# Reading substitutions in a nanobody against a carrier domain-containing protein

The target, a carrier domain-containing protein from Streptosporangiales: MTELTQRLVAFIQDNLVLDGDDIKVDETTPLLVSGLLDSLRTARLLNFLRKDVGVPVPAAKLDPENFKDVATIVAMVRELESV

The starting nanobody (VHH): EVQLVESGGRLVRTGGSLRLSCAASGLISGYYVMSWFRQAPGKEREVVADIESKDGRTWHADFVKGRFTISRDNAKNTVYLQMNSLKPEDTAVYYCARQEFTRGDILQHWGQGTQVTVSS

Folding the sequences together gives this model.
Amino acid sequence: MTELTQRLVAFIQDNLVLDGDDIKVDETTPLLVSGLLDSLRTARLLNFLRKDVGVPVPAAKLDPENFKDVATIVAMVRELESV
Amino acid sequence: EVQLVESGGRLVRTGGSLRLSCAASGLISGYYVMSWFRQAPGKEREVVADIESKDGRTWHADFVKGRFTISRDNAKNTVYLQMNSLKPEDTAVYYCARQEFTRGDILQHWGQGTQVTVSS
Repeated sequence: MTELTQRLVAFIQDNLVLDGDDIKVDETTPLLVSGLLDSLRTARLLNFLRKDVGVPVPAAKLDPENFKDVATIVAMVRELESV
Repeated sequence: EVQLVESGGRLVRTGGSLRLSCAASGLISGYYVMSWFRQAPGKEREVVADIESKDGRTWHADFVKGRFTISRDNAKNTVYLQMNSLKPEDTAVYYCARQEFTRGDILQHWGQGTQVTVSS
């Protein structure tokens, strides 16, 4: 498990999963289709990627296929870093 | 229904300037990103710049850095692309797009495009 994967799982678990939710987040937990990502939570996730991870996500990557789970988000970030 | 209408594309000389406008219709209460893409003949569509709805943070592709600036007029519900120091390589159809973030989905809307031609 990569450092980025661990950071994203922790961020989602600690900041996006609300009190009273018994959701344990791992790298394969559905984020978008489950409804865990909504408008505000996605904005917070994108800001985390830009500010803390240092990888701003351009509009070309704002596609449901890129936000399925943490593993998918990590792959997207690595692609953006290689440019 | 969201409608995006681009305007301002025309023929300009190398080194010239041009401002594109994108008027958006429809009310959106959630988070969204407005953006400019371009597509030159025979090439894939590529993102040029974007601006997010909450704090107005912008992003610009490296190939336009320092030359193009995205901006927004909230009162007019309009997004602009200021294009300076234009090069023949900037010749393309420029598209306005909007990504709306909802629970469970990211919805994408496209305008019809406006042609920018930069002559030598």

The site spans target helix residues such as Ser39, Thr42, Leu46 and Ala59, and loop residues such as Leu37, Leu62 and Asp63. The binder meets it with its three binding loops, CDR1 to CDR3, and part of its framework. Numbering is sequential along each chain and follows no antibody scheme.

All structures and effects on binding described here are computed, with no experimental measurement behind them. Each variant is built on and compared with the reference, the best design so far, which is initially the starting nanobody.

## Variant 1: p.Asp105Glu

What happens when the binder's Asp105, in CDR3, grows by one methylene group?

Prediction: The substitution is expected to impair binding severely. Asp105 only grazes target Leu32 and Pro64, yet with glutamate the nanobody has no reliable placement. The charge is unchanged, and such faint contacts do not explain the loss.

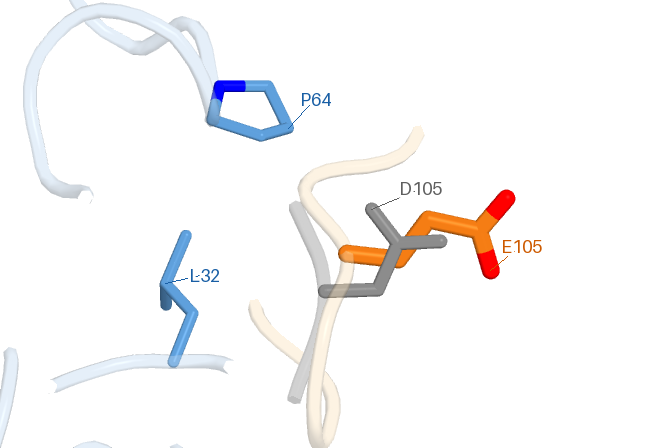
Close-up of p.Asp105Glu, with the old side chain gray, the new one orange, and target Leu32 and Pro64 blue. The close-ups each come from a single predicted structure, whose polar contacts are dashed; the text goes by what most predictions agree on, which may be fewer bonds.

## Variant 2: p.Gly30Ser and p.Asp105Gly

What if CDR1 loses a glycine while CDR3 gains one?

Prediction: This pair is predicted to be very damaging. Binder Gly30 brushes target Ser39, and Asp105 is similarly peripheral, but the variant's binding mode is uncertain. Altered loop flexibility is a possible cause. The reference stays.

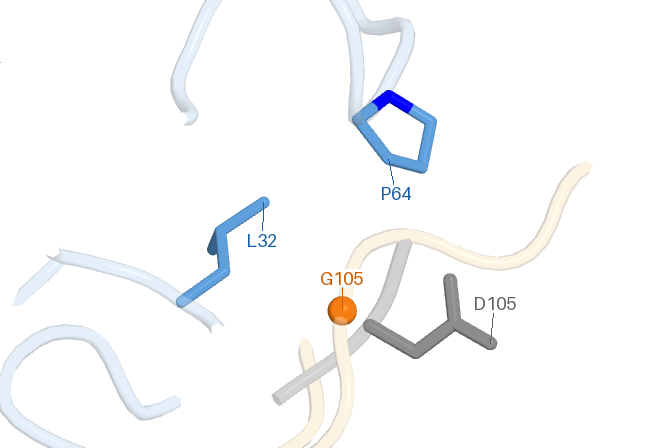
The p.Asp105Gly substitution beside target Leu32 and Pro64.

## Variant 3: p.Asp50Val and p.Phe101Thr

How do branched side chains fare at binder positions 50 in CDR2 and 101 in CDR3?

Prediction: Modelled binding is greatly impaired. In the reference, Asp50 hydrogen-bonds to the backbone of target Ala59, and Phe101 rests against target Ser39, Thr42, Leu46 and Leu62. Valine cannot make that bond and threonine covers less surface, so either could explain why no convincing complex emerges.

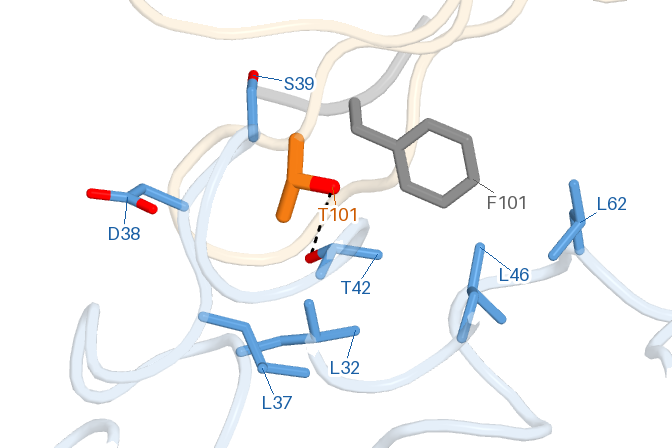
The p.Phe101Thr substitution among target residues including Ser39, Thr42, Leu46 and Leu62.

## Variant 4: p.Tyr31Trp

What does a larger aromatic ring do at position 31 in CDR1?

Prediction: Tryptophan is predicted to be highly damaging. Binder Tyr31 lies against target Ser39, Ala43 and Leu46, its backbone hydrogen-bonded to that serine. The variant cannot be placed with confidence, perhaps because the broader ring fits this helix face poorly.

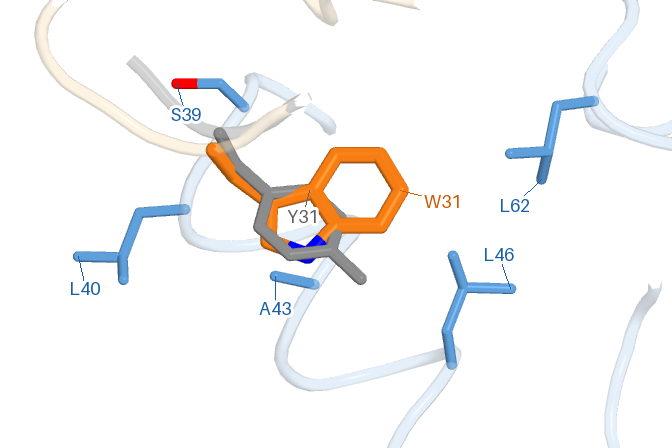
A view of p.Tyr31Trp with target Ser39, Leu40, Ala43, Leu46 and Leu62.

## Variant 5: p.Ser35Leu and p.Ile106Phe

What follows from adding hydrophobic bulk to both CDR1 and CDR3?

Prediction: The combination is expected to impair binding sharply. Binder Ser35 just reaches target Ala59, while Ile106 nestles against target Leu62, Asp63, Pro64 and Phe67. No dependable arrangement results, which may reflect crowding at either position.

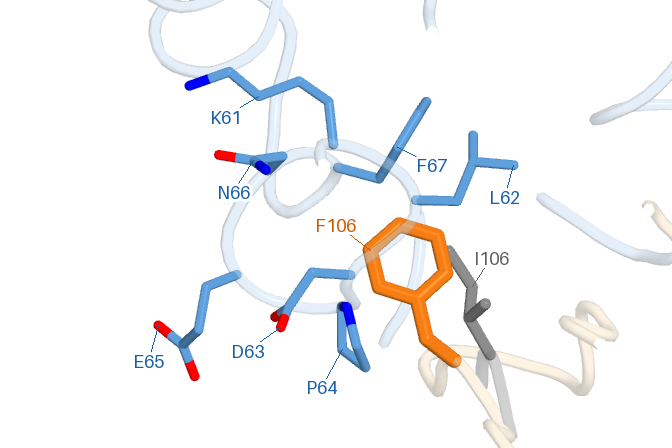
The p.Ile106Phe substitution, laid onto the reference pose, with target residues Lys61 through Phe67.

## Variant 6: p.Gly30Leu and p.Ile106Val

Suppose binder position 30 gains a side chain and position 106 loses a carbon: what results?

Prediction: A large impairment of binding is predicted. The complex becomes uncertain. Valine may underfill the space by target Pro64 and Phe67, or leucine may strain CDR1 near target Ser39; this pair cannot separate the two.

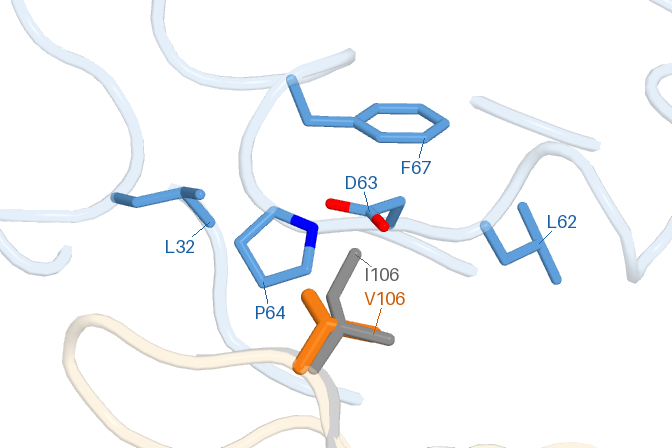
Target Leu32, Leu62, Asp63, Pro64 and Phe67 around p.Ile106Val.

## Variant 7: p.Asp50Ser and p.Phe101Asp

What if the binder gives up an acid at position 50 and acquires one at 101?

Prediction: These changes are computed to be severely damaging. No trustworthy pose remains. Aspartate would bring charge to where the ring meets target Leu46 and Leu62, and serine may be too short to bond with the backbone of target Ala59.

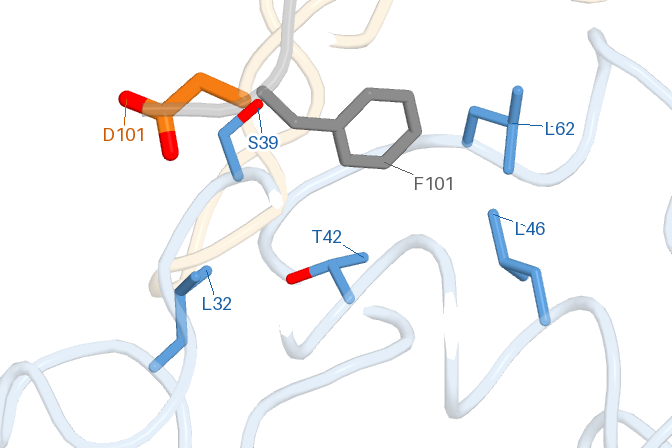
The p.Phe101Asp substitution, superimposed on the reference pose, with target Leu32, Ser39, Thr42, Leu46 and Leu62.

## Variant 8: p.Ser35Met

How does the binder respond to a long, flexible side chain at position 35 alone?

Prediction: Methionine is predicted to impair binding heavily. The original serine hardly contacts target Ala59, yet replacing it leaves the docking unresolved. Room there is probably limited. The starting nanobody remains the reference.

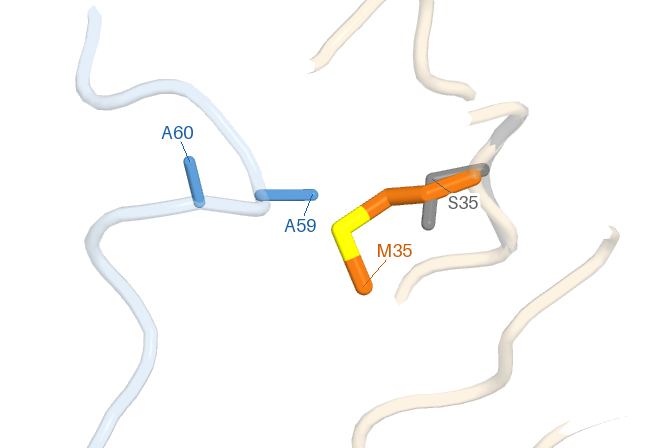
The p.Ser35Met substitution, laid onto the reference pose, near target Ala59 and Ala60.

## Variant 9: p.Gln99Ile and p.Gln108Lys

What comes of making one CDR3 glutamine hydrophobic and another positively charged?

Prediction: Together they are predicted to improve binding greatly, and both enter the reference. Binder Ile99 contacts target Leu62 as glutamine does, but offers it a wholly nonpolar side chain. Where binder Gln108 has no lasting contact, Lys108 forms a salt bridge with target Asp63 and a hydrogen bond to the backbone of target Ala59. Binder Tyr31 loses its packing against target Ser39. Better hydrophobic matching and charge pairing are both plausible contributors, and their shares are unknown.

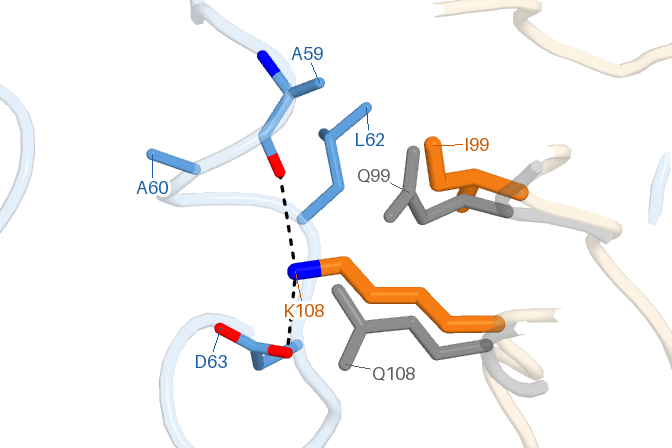
The p.Gln99Ile and p.Gln108Lys substitutions with target Ala59, Ala60, Leu62 and Asp63.

## Variant 10: p.Lys54Leu

What is the effect of exchanging a CDR2 lysine for leucine?

Prediction: The exchange is predicted to be advantageous and is carried forward. Binder Lys54 skims target Leu40, and leucine makes no consistent contact. Elsewhere, binder Ile106 trades target Leu62 for target Leu32. These contacts offer no clear reason for the gain.

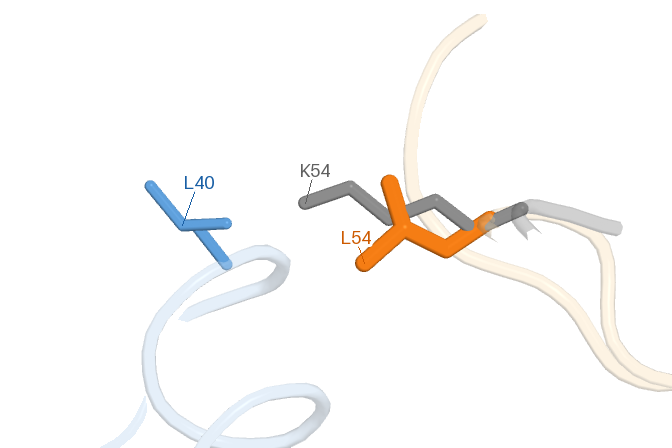
The p.Lys54Leu substitution shown with target Leu40.

## Variant 11: p.Tyr31Arg

How does arginine compare with tyrosine at binder position 31?

Prediction: It is expected to be very damaging. The reference's ring lies on target Ala43 and Leu46, a nonpolar patch that probably suits a flexible, charged side chain less well. The variant finds no reliable orientation and is set aside.

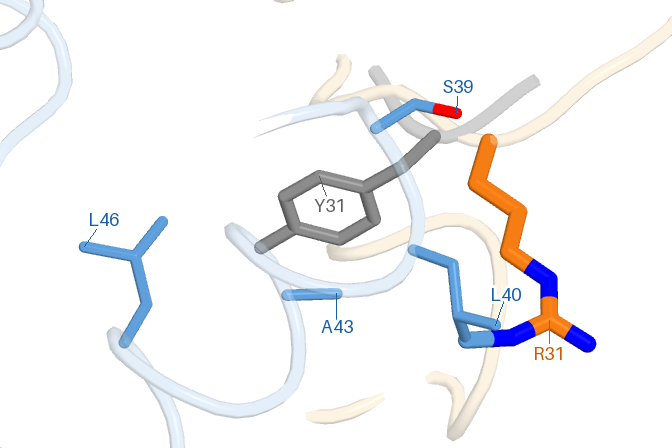
Target Ser39, Leu40, Ala43 and Leu46 beside p.Tyr31Arg.

## Variant 12: p.Ser35Asp and p.Ile99Leu

What happens with an acid at binder position 35 and an isomer of isoleucine at 99?

Prediction: Computed binding is strongly impaired. In the current reference, Ile99 contacts target Ala59 and Leu62, and Ser35 sits near the same alanine. The variant's placement is doubtful. Burying a charge or shifting a branch could be responsible, so leucine alone cannot be judged.

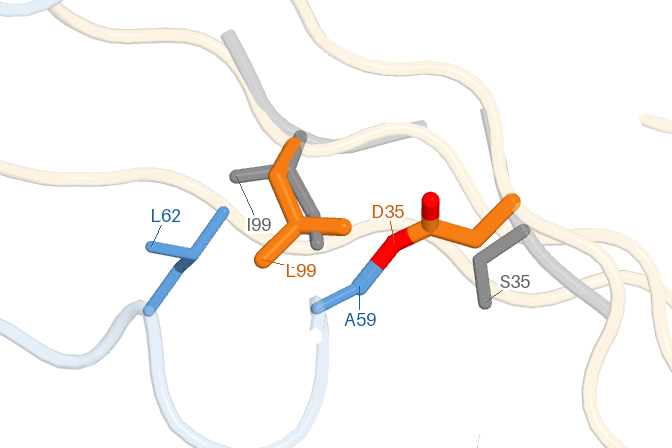
The p.Ile99Leu and p.Ser35Asp substitutions with target Ala59 and Leu62.

## Variant 13: p.Asp105Ala and p.Lys108Trp

What if two charged CDR3 residues become hydrophobic?

Prediction: The pair is predicted to impair binding, though not drastically, and is not kept. Binder Trp108 contacts target Ala59 and Leu62 and hydrogen-bonds to the latter's backbone, but lysine's salt bridge to target Asp63 is gone. Binder Ala105 only brushes target Leu32.

Elsewhere, binder Ile106 regains target Leu62, while the reference's salt bridge from binder Arg103 to target Asp38 disappears, as does some packing by binder Trp59 and Ile99. The new contacts apparently do not repay the losses.

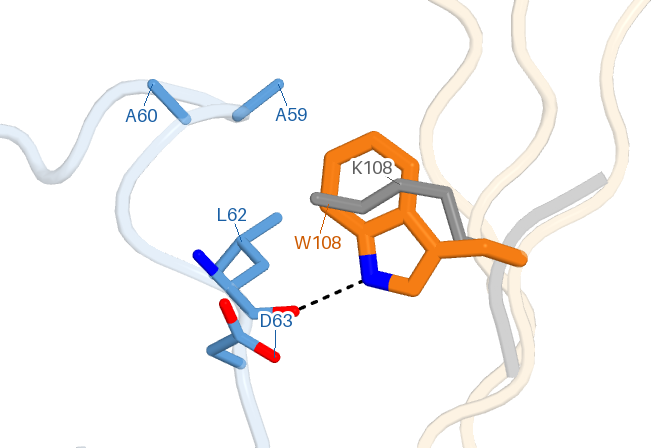
A view of p.Lys108Trp with target Ala59, Ala60, Leu62 and Asp63.

## Variant 14: p.Phe101Ser and p.Ile106Ala

How does CDR3 fare with small side chains at positions 101 and 106?

Prediction: Severe damage to binding is predicted. Binder Phe101 covers target Thr42, Leu46 and Leu62, and Ile106 meets target Leu32, Asp63, Pro64 and Phe67. Trimming both removes much nonpolar surface, the likely reason that no credible complex appears.

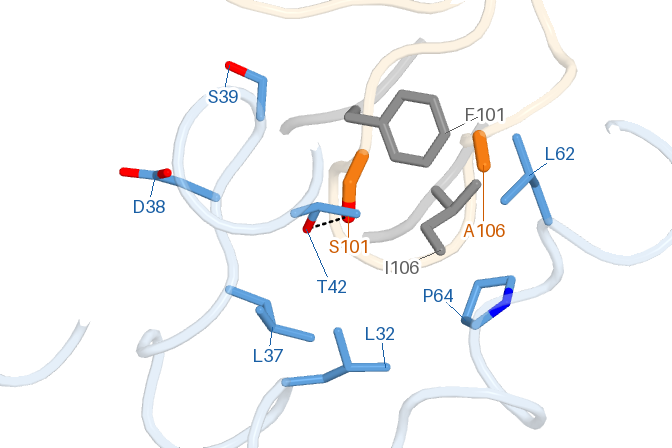
The p.Phe101Ser and p.Ile106Ala substitutions among target residues including Leu32, Thr42, Leu62 and Pro64.

## Variant 15: p.Phe101Asn and p.Ile106Val

And what of asparagine and valine at those same binder positions?

Prediction: They too are expected to impair binding greatly. The pose is again unreliable. Polar asparagine seems a poor replacement for a ring against target Leu46 and Leu62, although valine's shorter reach may also matter. The reference is unchanged.

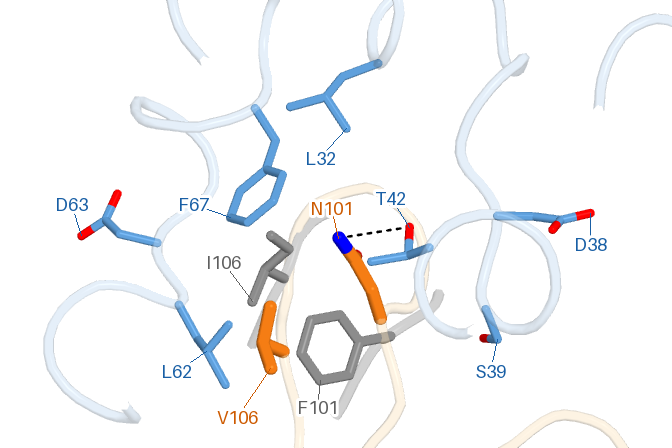
The p.Phe101Asn and p.Ile106Val substitutions with target residues including Thr42, Leu62, Asp63 and Phe67.

## Variant 16: p.Tyr31Trp

How does tryptophan at 31 behave in a binder that now carries Leu54, Ile99 and Lys108?

Prediction: It is again predicted to be highly damaging. This time the contacts can be read: Trp31 keeps the backbone hydrogen bond to target Ser39 and the packing against target Ala43 and Leu46. However, binder Phe101 loses its backbone bond to target Ser39 and its contact with target Leu46, and binder Arg103 stops packing against target Asp38.

Binder Arg57 gains a hydrogen bond to target Asn47, and binder Ile106 touches target Leu62 again, evidently without compensating. The larger ring seems to fit at its neighbours' expense.

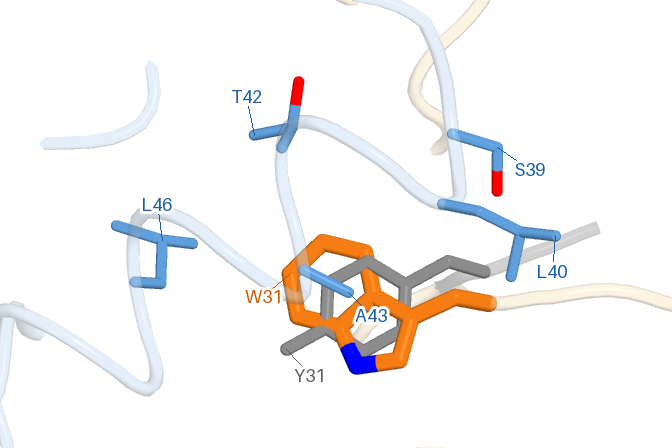
Target Ser39, Leu40, Thr42, Ala43 and Leu46 around p.Tyr31Trp.

## Variant 17: p.Tyr31Asn and p.Gly104Ala

What results from a smaller residue at binder position 31 and an added methyl at 104 in CDR3?

Prediction: The combination is predicted to impair binding by a wide margin. Asn31 keeps the backbone bond to target Ser39 and contact with target Ala43, but misses target Leu46. Ala104 lacks glycine's backbone-to-backbone hydrogen bond with target Leu37, perhaps because the methyl hinders close approach.

Binder Ile99 and Arg103 also lose contacts. New salt bridges from binder Glu52 and Asp55 to target Arg50, and packing of binder Leu54 against target Ala43, do not rescue the variant.

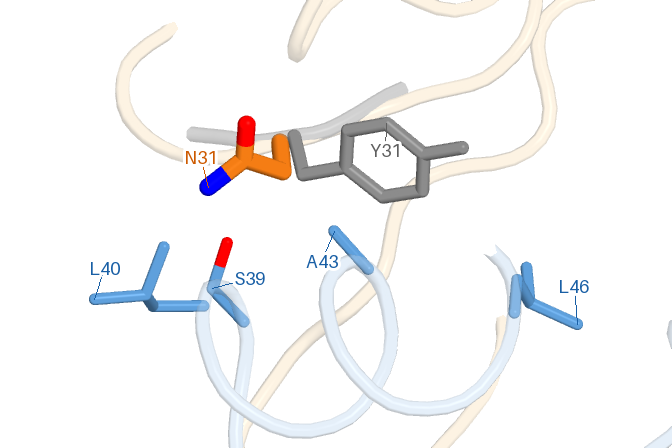
The p.Tyr31Asn substitution beside target Ser39, Leu40, Ala43 and Leu46.

## Variant 18: p.Asp50Met and p.Ile99Ala

What happens when binder position 50 becomes long and nonpolar while 99 shrinks?

Prediction: This pair is computed to be very damaging, so the reference stands. Methionine cannot reproduce aspartate's hydrogen bond to the backbone of target Ala59, and alanine offers less surface to target Ala59 and Leu62. Either might account for the poorly defined complex.

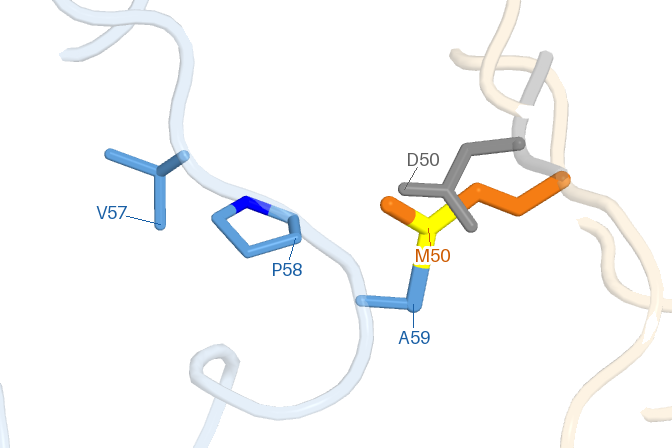
The p.Asp50Met substitution with target Val57, Pro58 and Ala59.

## The resulting design and the target's preferences

The best design carries p.Lys54Leu, p.Gln99Ile and p.Gln108Lys. It is predicted to bind far better than the start, with a confidently modelled interface.

Its sequence: EVQLVESGGRLVRTGGSLRLSCAASGLISGYYVMSWFRQAPGKEREVVADIESLDGRTWHADFVKGRFTISRDNAKNTVYLQMNSLKPEDTAVYYCARIEFTRGDILKHWGQGTQVTVSS

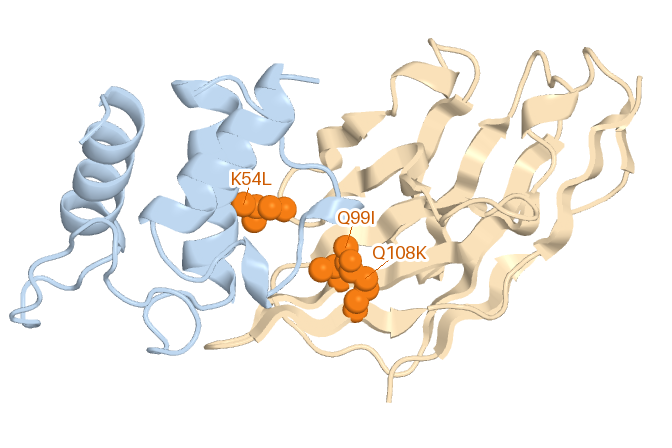
The whole final complex, with the target pale blue, the binder pale orange and the side chains that differ from the start as orange spheres.

The predictions favor a hydrophobic CDR3 surface: an aromatic Phe101 against target Thr42, Leu46 and Leu62, Ile99 against target Ala59 and Leu62, and Ile106 against target Leu32, Pro64 and Phe67. Beside these they favor a positive Lys108 paired with target Asp63. All four binder positions change only in paired substitutions, so their individual roles are inferred.

Backbone hydrogen bonds complete the modelled interface. Binder Asp50 bonds to target Ala59, binder Gly104 to target Leu37, and binder Tyr31 and Phe101 to target Ser39. On the binder, tyrosine is preferred at 31, a small serine at 35, aspartate over glutamate at 105, and leucine over lysine at 54.

The predictions argue against tryptophan or arginine at 31, added bulk at 35, and combinations that shrink the hydrophobic CDR3 residues or sacrifice those hydrogen bonds. They also caution against treating a binder residue as free to change simply because it makes little contact with the target.